# A nanobody against a winged helix-turn-helix regulator

The surface in question is one side of a helix, lined with arginines and a lysine, together with a nearby loop bearing glutamates. It belongs to a winged helix-turn-helix transcriptional regulator from Polyangiaceae, shown here as what may be a single domain.

Target sequence: MPNPHPPSPSKVHGPDVEVDLERRRVRCRGESIELTPSEFGVLVALWERPGVVLTRAQLMQRGAEADGQVTERAIDTHVRRIRGKFRPFGVDPIGTVHGVGYRASEG

Starting nanobody sequence: EVQLQESGGGLVQAGGSLRLSCAASGSTSSIYYTGWYRQAPGKQREVVAVIYTSGKIYYVDSVKGRFTISRDNAKNTVYLQMNSLKPEDTAVYYCNVNNLDSDGGEEWGKGTLVTVSS

Modelled complex:
């Protein structure tokens, strides 16, 4: 009996949010959300490991891999922009852990 | 900073139509989306329709097929055409923008009242 090769995870999702790693595409309630490369990198960093709190330095590293101009101060701006892009759907994909960093919402 | 001026609200009979306008001025080059929200008495403010800079459009299910959002870039104005109005559409309608250069990201108009009589 052939044992099909298990697919590598290409998507990370919650009830309302789907992140497609291969196509670099984010959807909220079925609608595409257009993120910049660094915004996508930040969101993916959080959503690949639900429940894990990432510091600004850790997020900066993931954002810099997508766009080399991301700084620590820019992480807060990226989070605000991501949140704003989801806001029409009534969804906040990112939780703040005050004094520590950020995590995926409902990990 | 973006300033928003709404117009077009009023009283209309059920089944009728209204067109709302939201004229934007100021630093409009950083707008990511413009939207219409509404707040009925005793209810939370809810999204109605959003048009993104890309041209992509989102509608809440209760207005699909009845409301149309559109944009005139030459006038920096976004419109909401509301057809087949129902008493349940009665609300204060607010224009807002997501402005990528604004701290906090959102700027709001003052609202315009729409009343749909049965």
């Amino acid at each position: 009996m052939p044992n099909p090769h298990p697919p590598s995870p290409s998507k990370v999702h919650g009830p309302d949010v789907e992140v497609d790693l291969e196509r670099r595409r984010v959807r909220c309630r079925g609608e595409s959300i257009e993120l910049t490369p660094s915004e996508f990198g930040v969101l993916v960093a959080l959503w690949e490991r639900p429940g894990v709190v990432l510091t600004r330095a850790q997020l900066m590293q993931r954002g810099a891999e997508a766009d080399g101009q991301v700084t620590e101060r820019a992480i807060d701006t990226h989070v605000r922009r991501i949140r704003g892009k989801f806001r029409p759907f009534g969804v906040d994909p990112i939780g703040t852990v005050h004094g520590v960093g950020y995590r995926a919402s409902e990990g | 900073e973006v300033q928003l001026q709404e117009s077009g609200g009023g009283l209309v009979q059920a089944g009728g139509s209204l067109r709302l306008s939201c004229a934007a001025s100021g630093s409009t080059s950083s707008i990511y989306y413009t939207g219409w929200y509404r707040q009925a008495p005793g209810k939370q403010r809810e999204v109605v329709a959003v048009i993104y800079t890309s041209g992509k459009i989102y509608y809440v299910d209760s207005v699909k097929g009845r409301f149309t959002i559109s944009r005139d870039n030459a006038k920096n104005t976004v419109y909401l055409q509301m057809n087949s109005l129902k008493p349940e559409d009665t609300a204060v309608y607010y224009c807002n923008v997501n402005n990528l250069d604004s701290d906090g990201g959102e700027e709001w108009g003052k609202g315009t009242l729409v009343t749909v009589s049965s």

Every structure and outcome here is computed by comparing predicted complexes, and none is measured. Residues are numbered sequentially along each chain, without an antibody numbering scheme. Each variant carries one mutation in the binder and is compared with the parent sequence, meaning the best design so far. The starting nanobody has no reliably predicted position on the target.

## The binder's CDR1 and CDR3 loops

If only variants that improve binding are worth keeping, does Y32K qualify? It does not; predicted binding goes down. The binder lacks a dependable placement with either tyrosine or lysine at this CDR1 position, so no particular contact explains the drop.

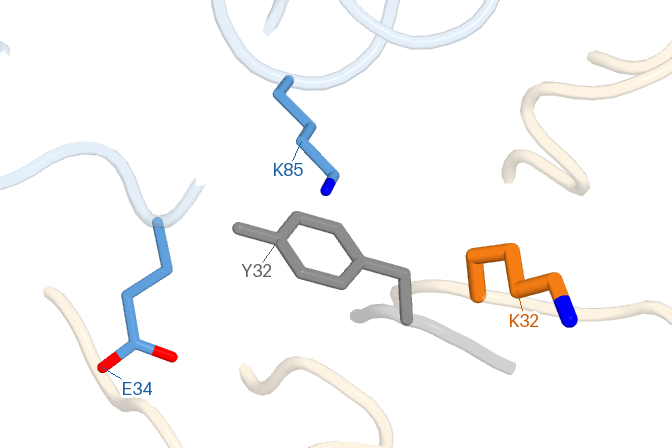
Y32K is shown with target Glu34 and Lys85, with the old side chain in gray, the new one in orange and target residues in blue. Only one of the repeated predictions is pictured each time, with dashes for its possible hydrogen bonds; the text goes by what most predictions agree on, which may be fewer bonds.

Does N98R weaken binding? Yes, in the prediction it does. Arginine replaces a small neutral amide in CDR3 with a long, charged side chain, but both complexes are too uncertain to show why that matters.

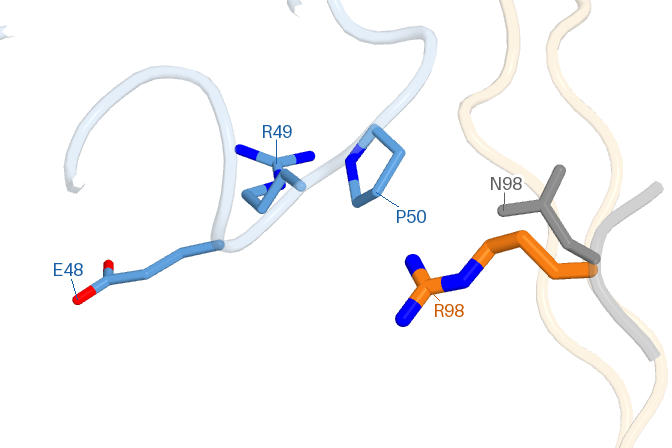
N98R is shown with target Glu48, Arg49 and Pro50, with the old binder laid onto the new pose.

A colleague suspects that the G104K variant binds more poorly than the parent sequence. Is that so? No, it is predicted to bind more strongly, and the binder now settles into a defined position. Its Lys104 makes no consistent contact with the target, so the benefit may be indirect, perhaps because replacing a flexible glycine limits the shapes CDR3 can adopt. G104K is carried forward.

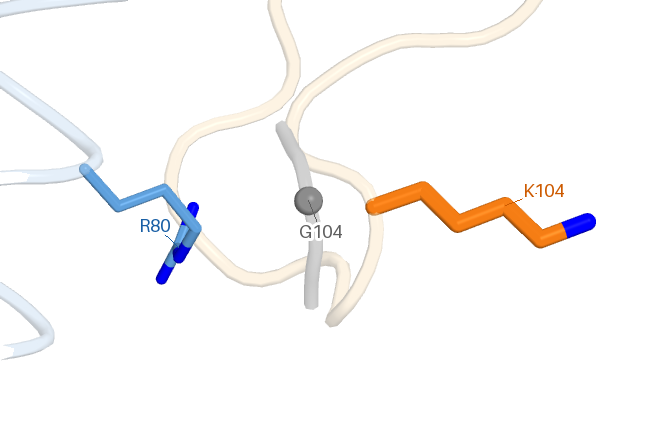
G104K is shown with target Arg80.

## Binder position 32

Is Y32Q favourable or unfavourable for binding? It is predicted to be strongly unfavourable. In the new parent sequence, the binder's Tyr32 hydrogen-bonds to the backbone of target Glu34 and rests against target Lys85. Glutamine can form hydrogen bonds but offers no flat ring to the lysine's hydrocarbon stem, and the complex loses its defined arrangement.

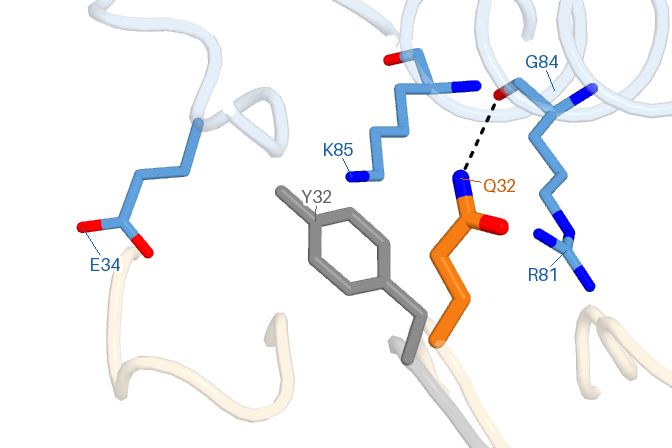
Y32Q is shown with target Glu34, Arg81, Gly84 and Lys85.

Would Y32W earn a place on a budget reserved for better binders? It would not; predicted binding falls sharply. The tyrosine's contacts with target Glu34 and Lys85 give way to an uncertain placement. Tryptophan is also aromatic, but its larger ring system may not fit the same space.

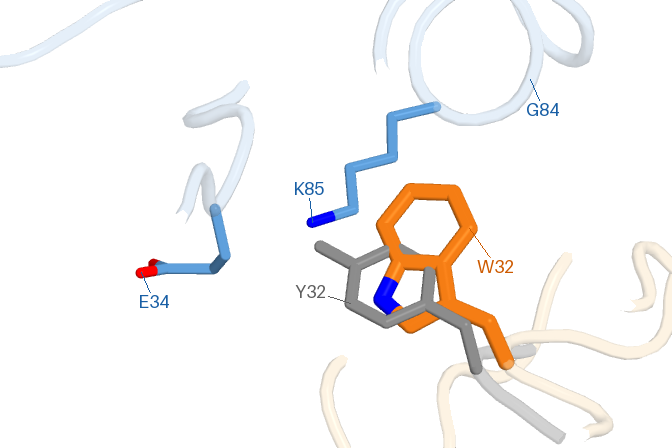
Y32W is shown with target Glu34, Gly84 and Lys85.

Does Y32E loosen the binder's hold? No, predicted binding looks unaffected. The binder's Glu32 gives up the hydrogen bond to target Glu34 but still lies against target Lys85 and adds a salt bridge to it. Elsewhere, binder Asn98 gains packing on target Gly84 and a hydrogen bond to target Arg87. The gains seem to balance the loss, and the parent sequence keeps its tyrosine.

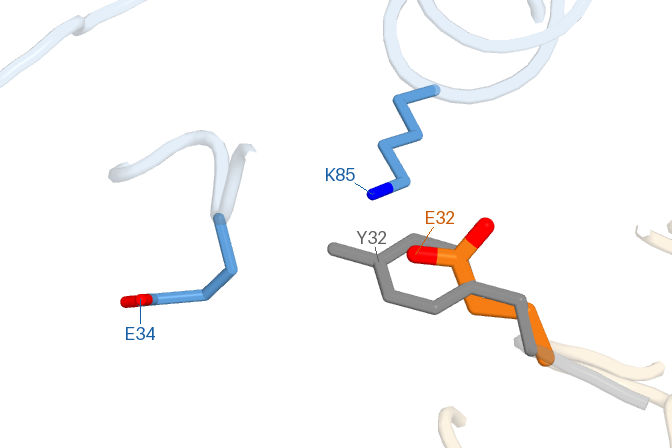
Y32E is shown with target Glu34 and Lys85.

Is it true that Y32R binds more poorly than the parent sequence? Yes, the prediction is far poorer. The tyrosine's hydrogen bond and packing are replaced by no dependable arrangement at all. Repulsion between the new arginine and target Lys85 is plausible, since glutamate is tolerated here, although charge cannot explain the results for glutamine and tryptophan.

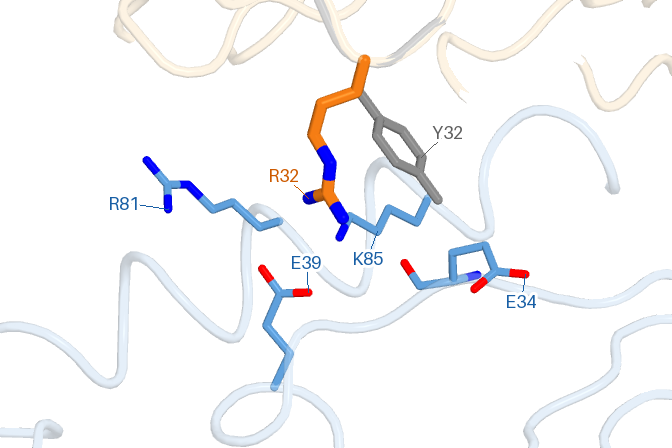
Y32R is shown with target Glu34, Glu39, Arg81 and Lys85, with the variant laid onto the earlier design's pose.

## The face of the target helix

Does N98L count as favourable or unfavourable? The prediction is favourable. The binder's Asn98 hydrogen-bonds to the backbone of target Gly84, whereas Leu98 packs against Gly84 and Lys85. Glycine has no side chain, so it leaves a shallow patch on the helix that a nonpolar group can plausibly cover.

The surrounding contacts shift too. Binder Tyr33 and Glu106 now press on target Gly84, and binder Tyr37 meets target Arg87, while the backbones of binder Leu100 and Ser102 lose hydrogen bonds to target Arg80. N98L joins G104K in the parent sequence.

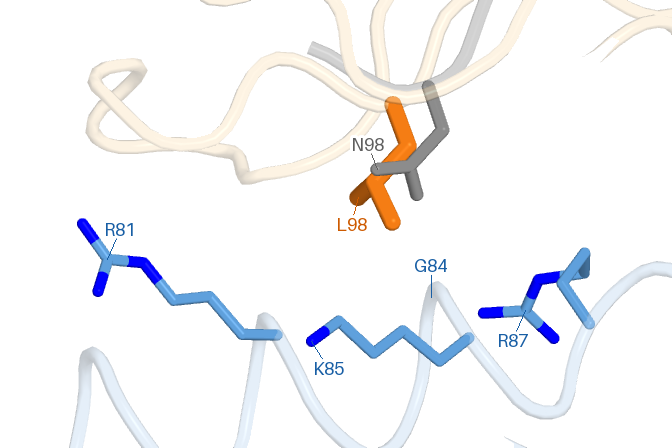
N98L is shown with target Arg81, Gly84, Lys85 and Arg87.

With room only for improvements, does G105I make the cut? It does not; predicted binding is flat. The binder's Gly105 only grazes target Arg80, while isoleucine lies against both Arg80 and Arg81. However, binder Glu106 stops packing on target Arg87, which may cancel the gain.

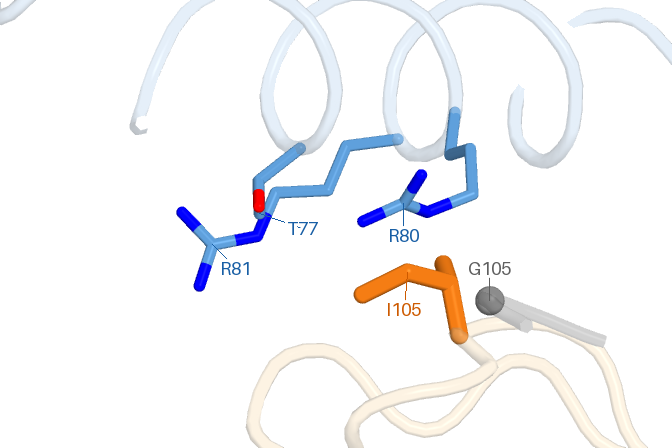
G105I is shown with target Thr77, Arg80 and Arg81.

Does Y32K weaken binding in the current parent sequence? Yes, predicted binding drops. The binder's Tyr32 rests on target Lys85, but Lys32 leaves that like-charged neighbour and only brushes target Glu34.

Elsewhere, binder Lys56 gains a salt bridge to target Glu31, the backbone of binder Ser102 bonds to target Arg81, and binder Trp108 meets target Arg87. These additions apparently do not offset the losses, which include binder Tyr58 on target Phe89 and binder Leu100 on target Arg81.

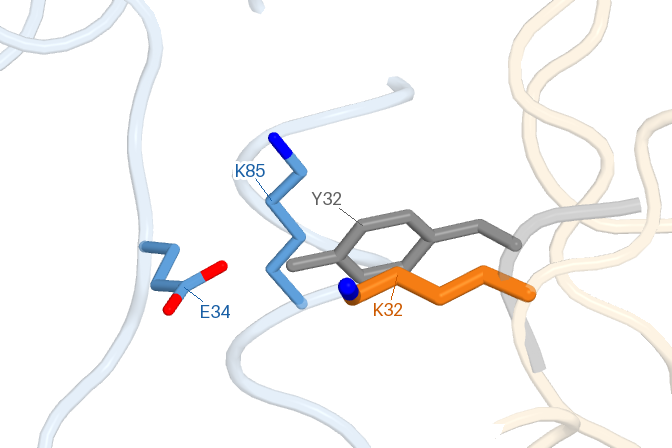
Y32K is shown with target Glu34 and Lys85.

A colleague expects Y33F to bind less well than the parent sequence. Do the predictions agree? They do, by a wide margin. The binder's Tyr33, in CDR1, hydrogen-bonds to the backbone of target Gly84 and packs against Gly84 and Pro88. Phenylalanine keeps only the proline contact. Binder Tyr37 also parts from target Arg87, and binder Glu106 from target Gly84. Since only a hydroxyl is removed, that group probably anchors the ring and helps position its neighbours.

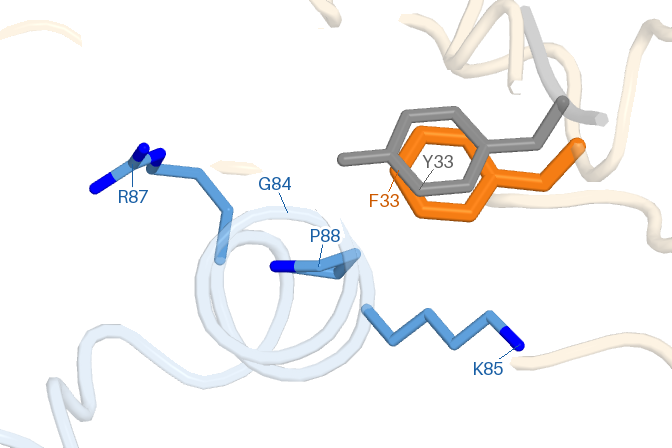
Y33F is shown with target Gly84, Lys85, Arg87 and Pro88.

Should L100P be called favourable or unfavourable? It is very unfavourable in the prediction. The binder's Leu100 packs against target Arg81 and hydrogen-bonds to it through its own backbone. Proline keeps the bond but loses the packing. Its ring also restricts the backbone, which may distort CDR3.

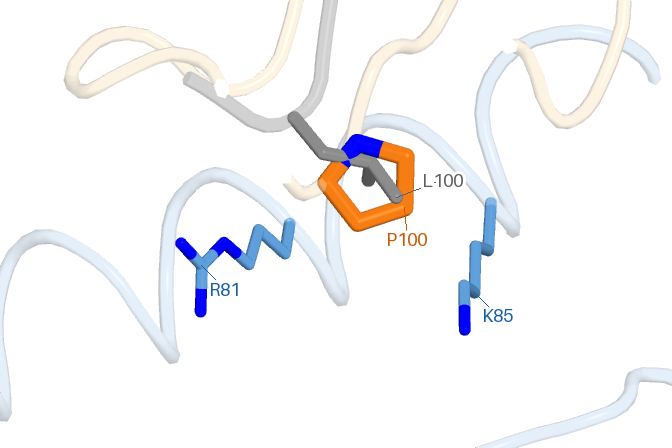
L100P is shown with target Arg81 and Lys85.

Does Y33D qualify if only stronger binders are wanted? It does not; predicted binding goes down steeply, and the binder has no settled position. Aspartate is short and lacks the ring that covers target Gly84 and Pro88. A negative charge near this basic helix appears to be no substitute for tyrosine's shape and hydroxyl.

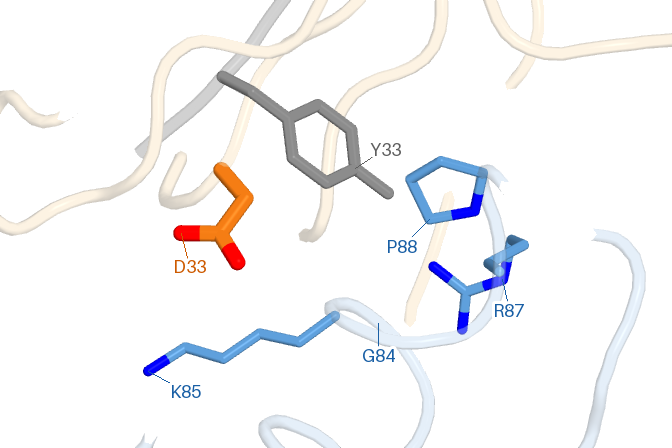
Y33D is shown with target Gly84, Lys85, Arg87 and Pro88.

Does L98Q weaken binding? Yes, it is predicted to weaken it greatly. The leucine's packing against target Gly84 and Lys85 gives way to an unreliable placement. Glutamine is similar in size but polar, so together with the asparagine comparison, this suggests that the patch prefers a nonpolar side chain.

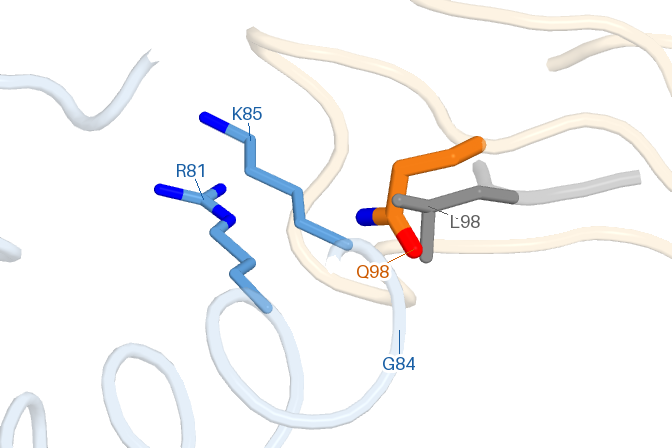
L98Q is shown with target Arg81, Gly84 and Lys85.

Is a colleague right to think that S102K binds more poorly than the parent sequence? Yes, according to the prediction. The binder's Ser102 makes only glancing contact with target Arg80, and Lys102 does the same with Arg81. Binder Lys56 gains a salt bridge to target Glu31, and the backbones of binder Asp101 and Lys104 gain hydrogen bonds to target Arg81. These contacts do not explain the decline, though extra positive charge beside the arginines might.

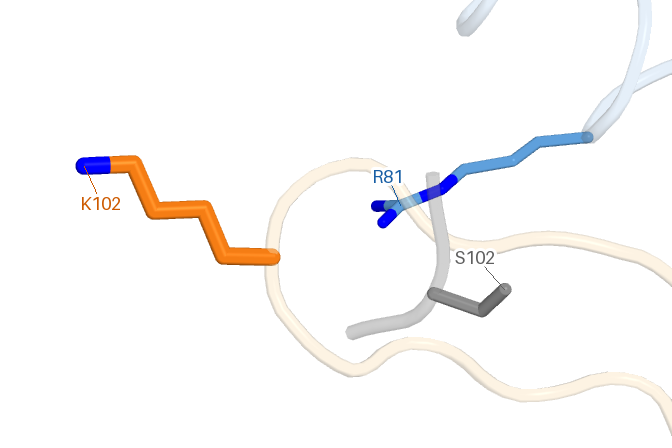
S102K is shown with target Arg81, with the old binder laid onto the new pose.

Is Y32F favourable or unfavourable? Neither; it looks neutral in the prediction. Phenylalanine lies against target Lys85 just as tyrosine does, although binder Tyr37 loses its contact with target Arg87. The hydroxyl thus seems dispensable at binder position 32, unlike at position 33. The parent sequence is unchanged.

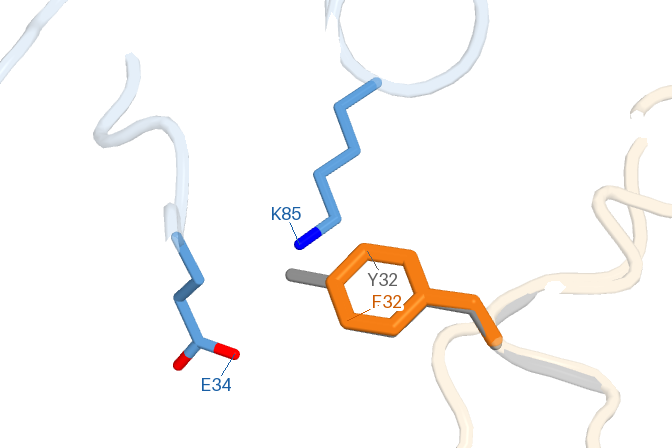
Y32F is shown with target Glu34 and Lys85, with the old binder laid onto the new pose.

## The target's loop and helix edges

On a budget that covers only improved variants, does Y58K qualify? It qualifies; predicted binding goes up. The binder's Tyr58, in CDR2, packs against target Glu31 and Phe89. Lysine forms a salt bridge with Glu31 and packs against Pro88 and Phe89. It probably suits the spot because its charged tip answers the acidic loop while its stem covers nonpolar rings.

Binder Leu100 loses its packing on target Arg81, which suggests that this contact alone does not explain the earlier cost of proline. Y58K is carried forward.

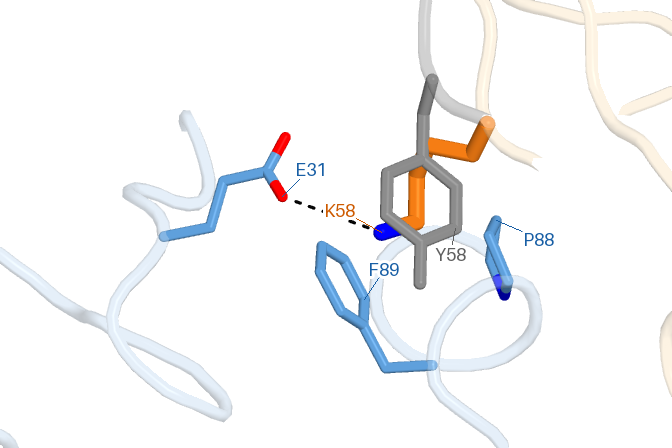
Y58K is shown with target Glu31, Pro88 and Phe89.

Does K58R make binding weaker? No, the predicted strength is about the same. Arginine keeps the salt bridge to target Glu31 and the contact with Phe89, though not the one with Pro88. Either long, positive side chain seems to serve, and the parent sequence retains lysine.

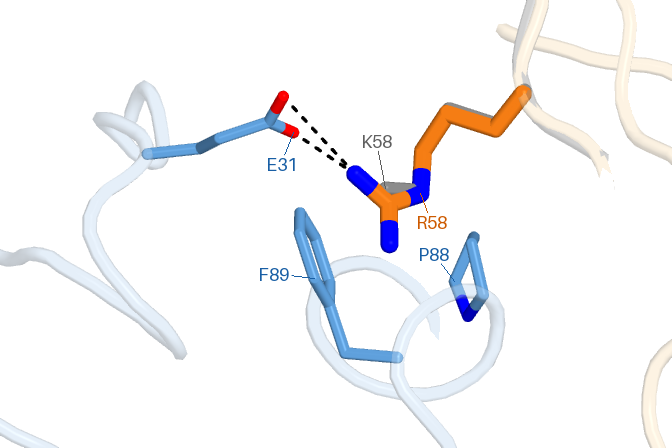
K58R is shown with target Glu31, Pro88 and Phe89.

Would a colleague be right that D101E binds less well than the parent sequence? No, predicted binding is comparable. Aspartate and glutamate at this CDR3 position both only skim target Arg81, so the extra length brings no salt bridge. The mutation is not kept.

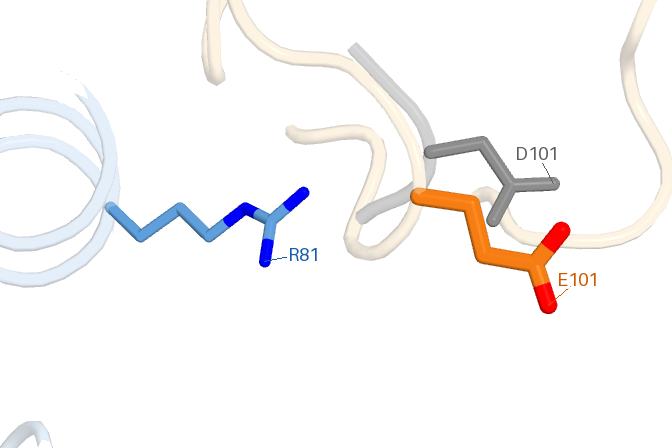
D101E is shown with target Arg81.

## What this target wants from a binder

The best design combines G104K, N98L and Y58K. It has a confidently modelled interface and is predicted to bind far better than the starting nanobody.

Final nanobody sequence: EVQLQESGGGLVQAGGSLRLSCAASGSTSSIYYTGWYRQAPGKQREVVAVIYTSGKIKYVDSVKGRFTISRDNAKNTVYLQMNSLKPEDTAVYYCNVLNLDSDKGEEWGKGTLVTVSS

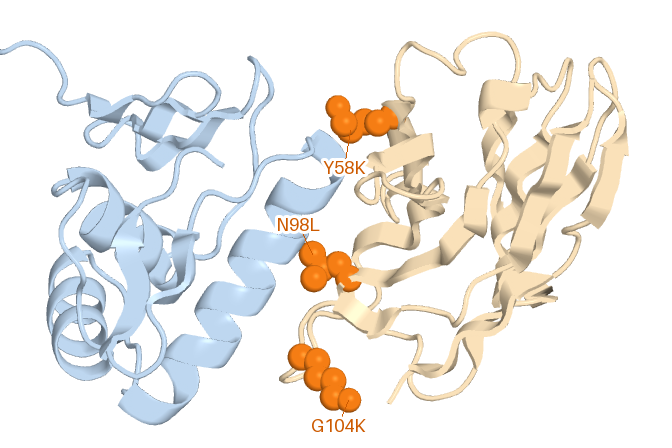
The whole final complex is shown with the target in pale blue, the binder in pale orange and the side chains that differ from the start as orange spheres.

The predictions favour close packing around target Gly84, Lys85 and Pro88. On the binder, that means tyrosine at position 33, with both ring and hydroxyl, and nonpolar leucine at 98. Position 32 needs to engage target Lys85, with a tyrosine or phenylalanine ring or, in the earlier parent sequence, a glutamate salt bridge. Binder Val47 and Val50 also cover target Pro88, and binder Tyr37 lies against target Arg87, though these positions are not varied.

Around this core, the predictions favour well-placed opposite charges. Lysine or arginine at binder position 58 pairs with target Glu31, as does binder Lys56, while binder Glu106 pairs with target Arg87. In CDR3, the backbones of Leu100 and Asp103 hydrogen-bond to target Arg81 and Arg80, respectively. Lysine is preferred to glycine at binder position 104, apparently for indirect reasons.

The predictions argue against positive charge at binder positions 32 and 102, glutamine or tryptophan at 32, phenylalanine or aspartate at 33, polar side chains at 98, and proline at 100.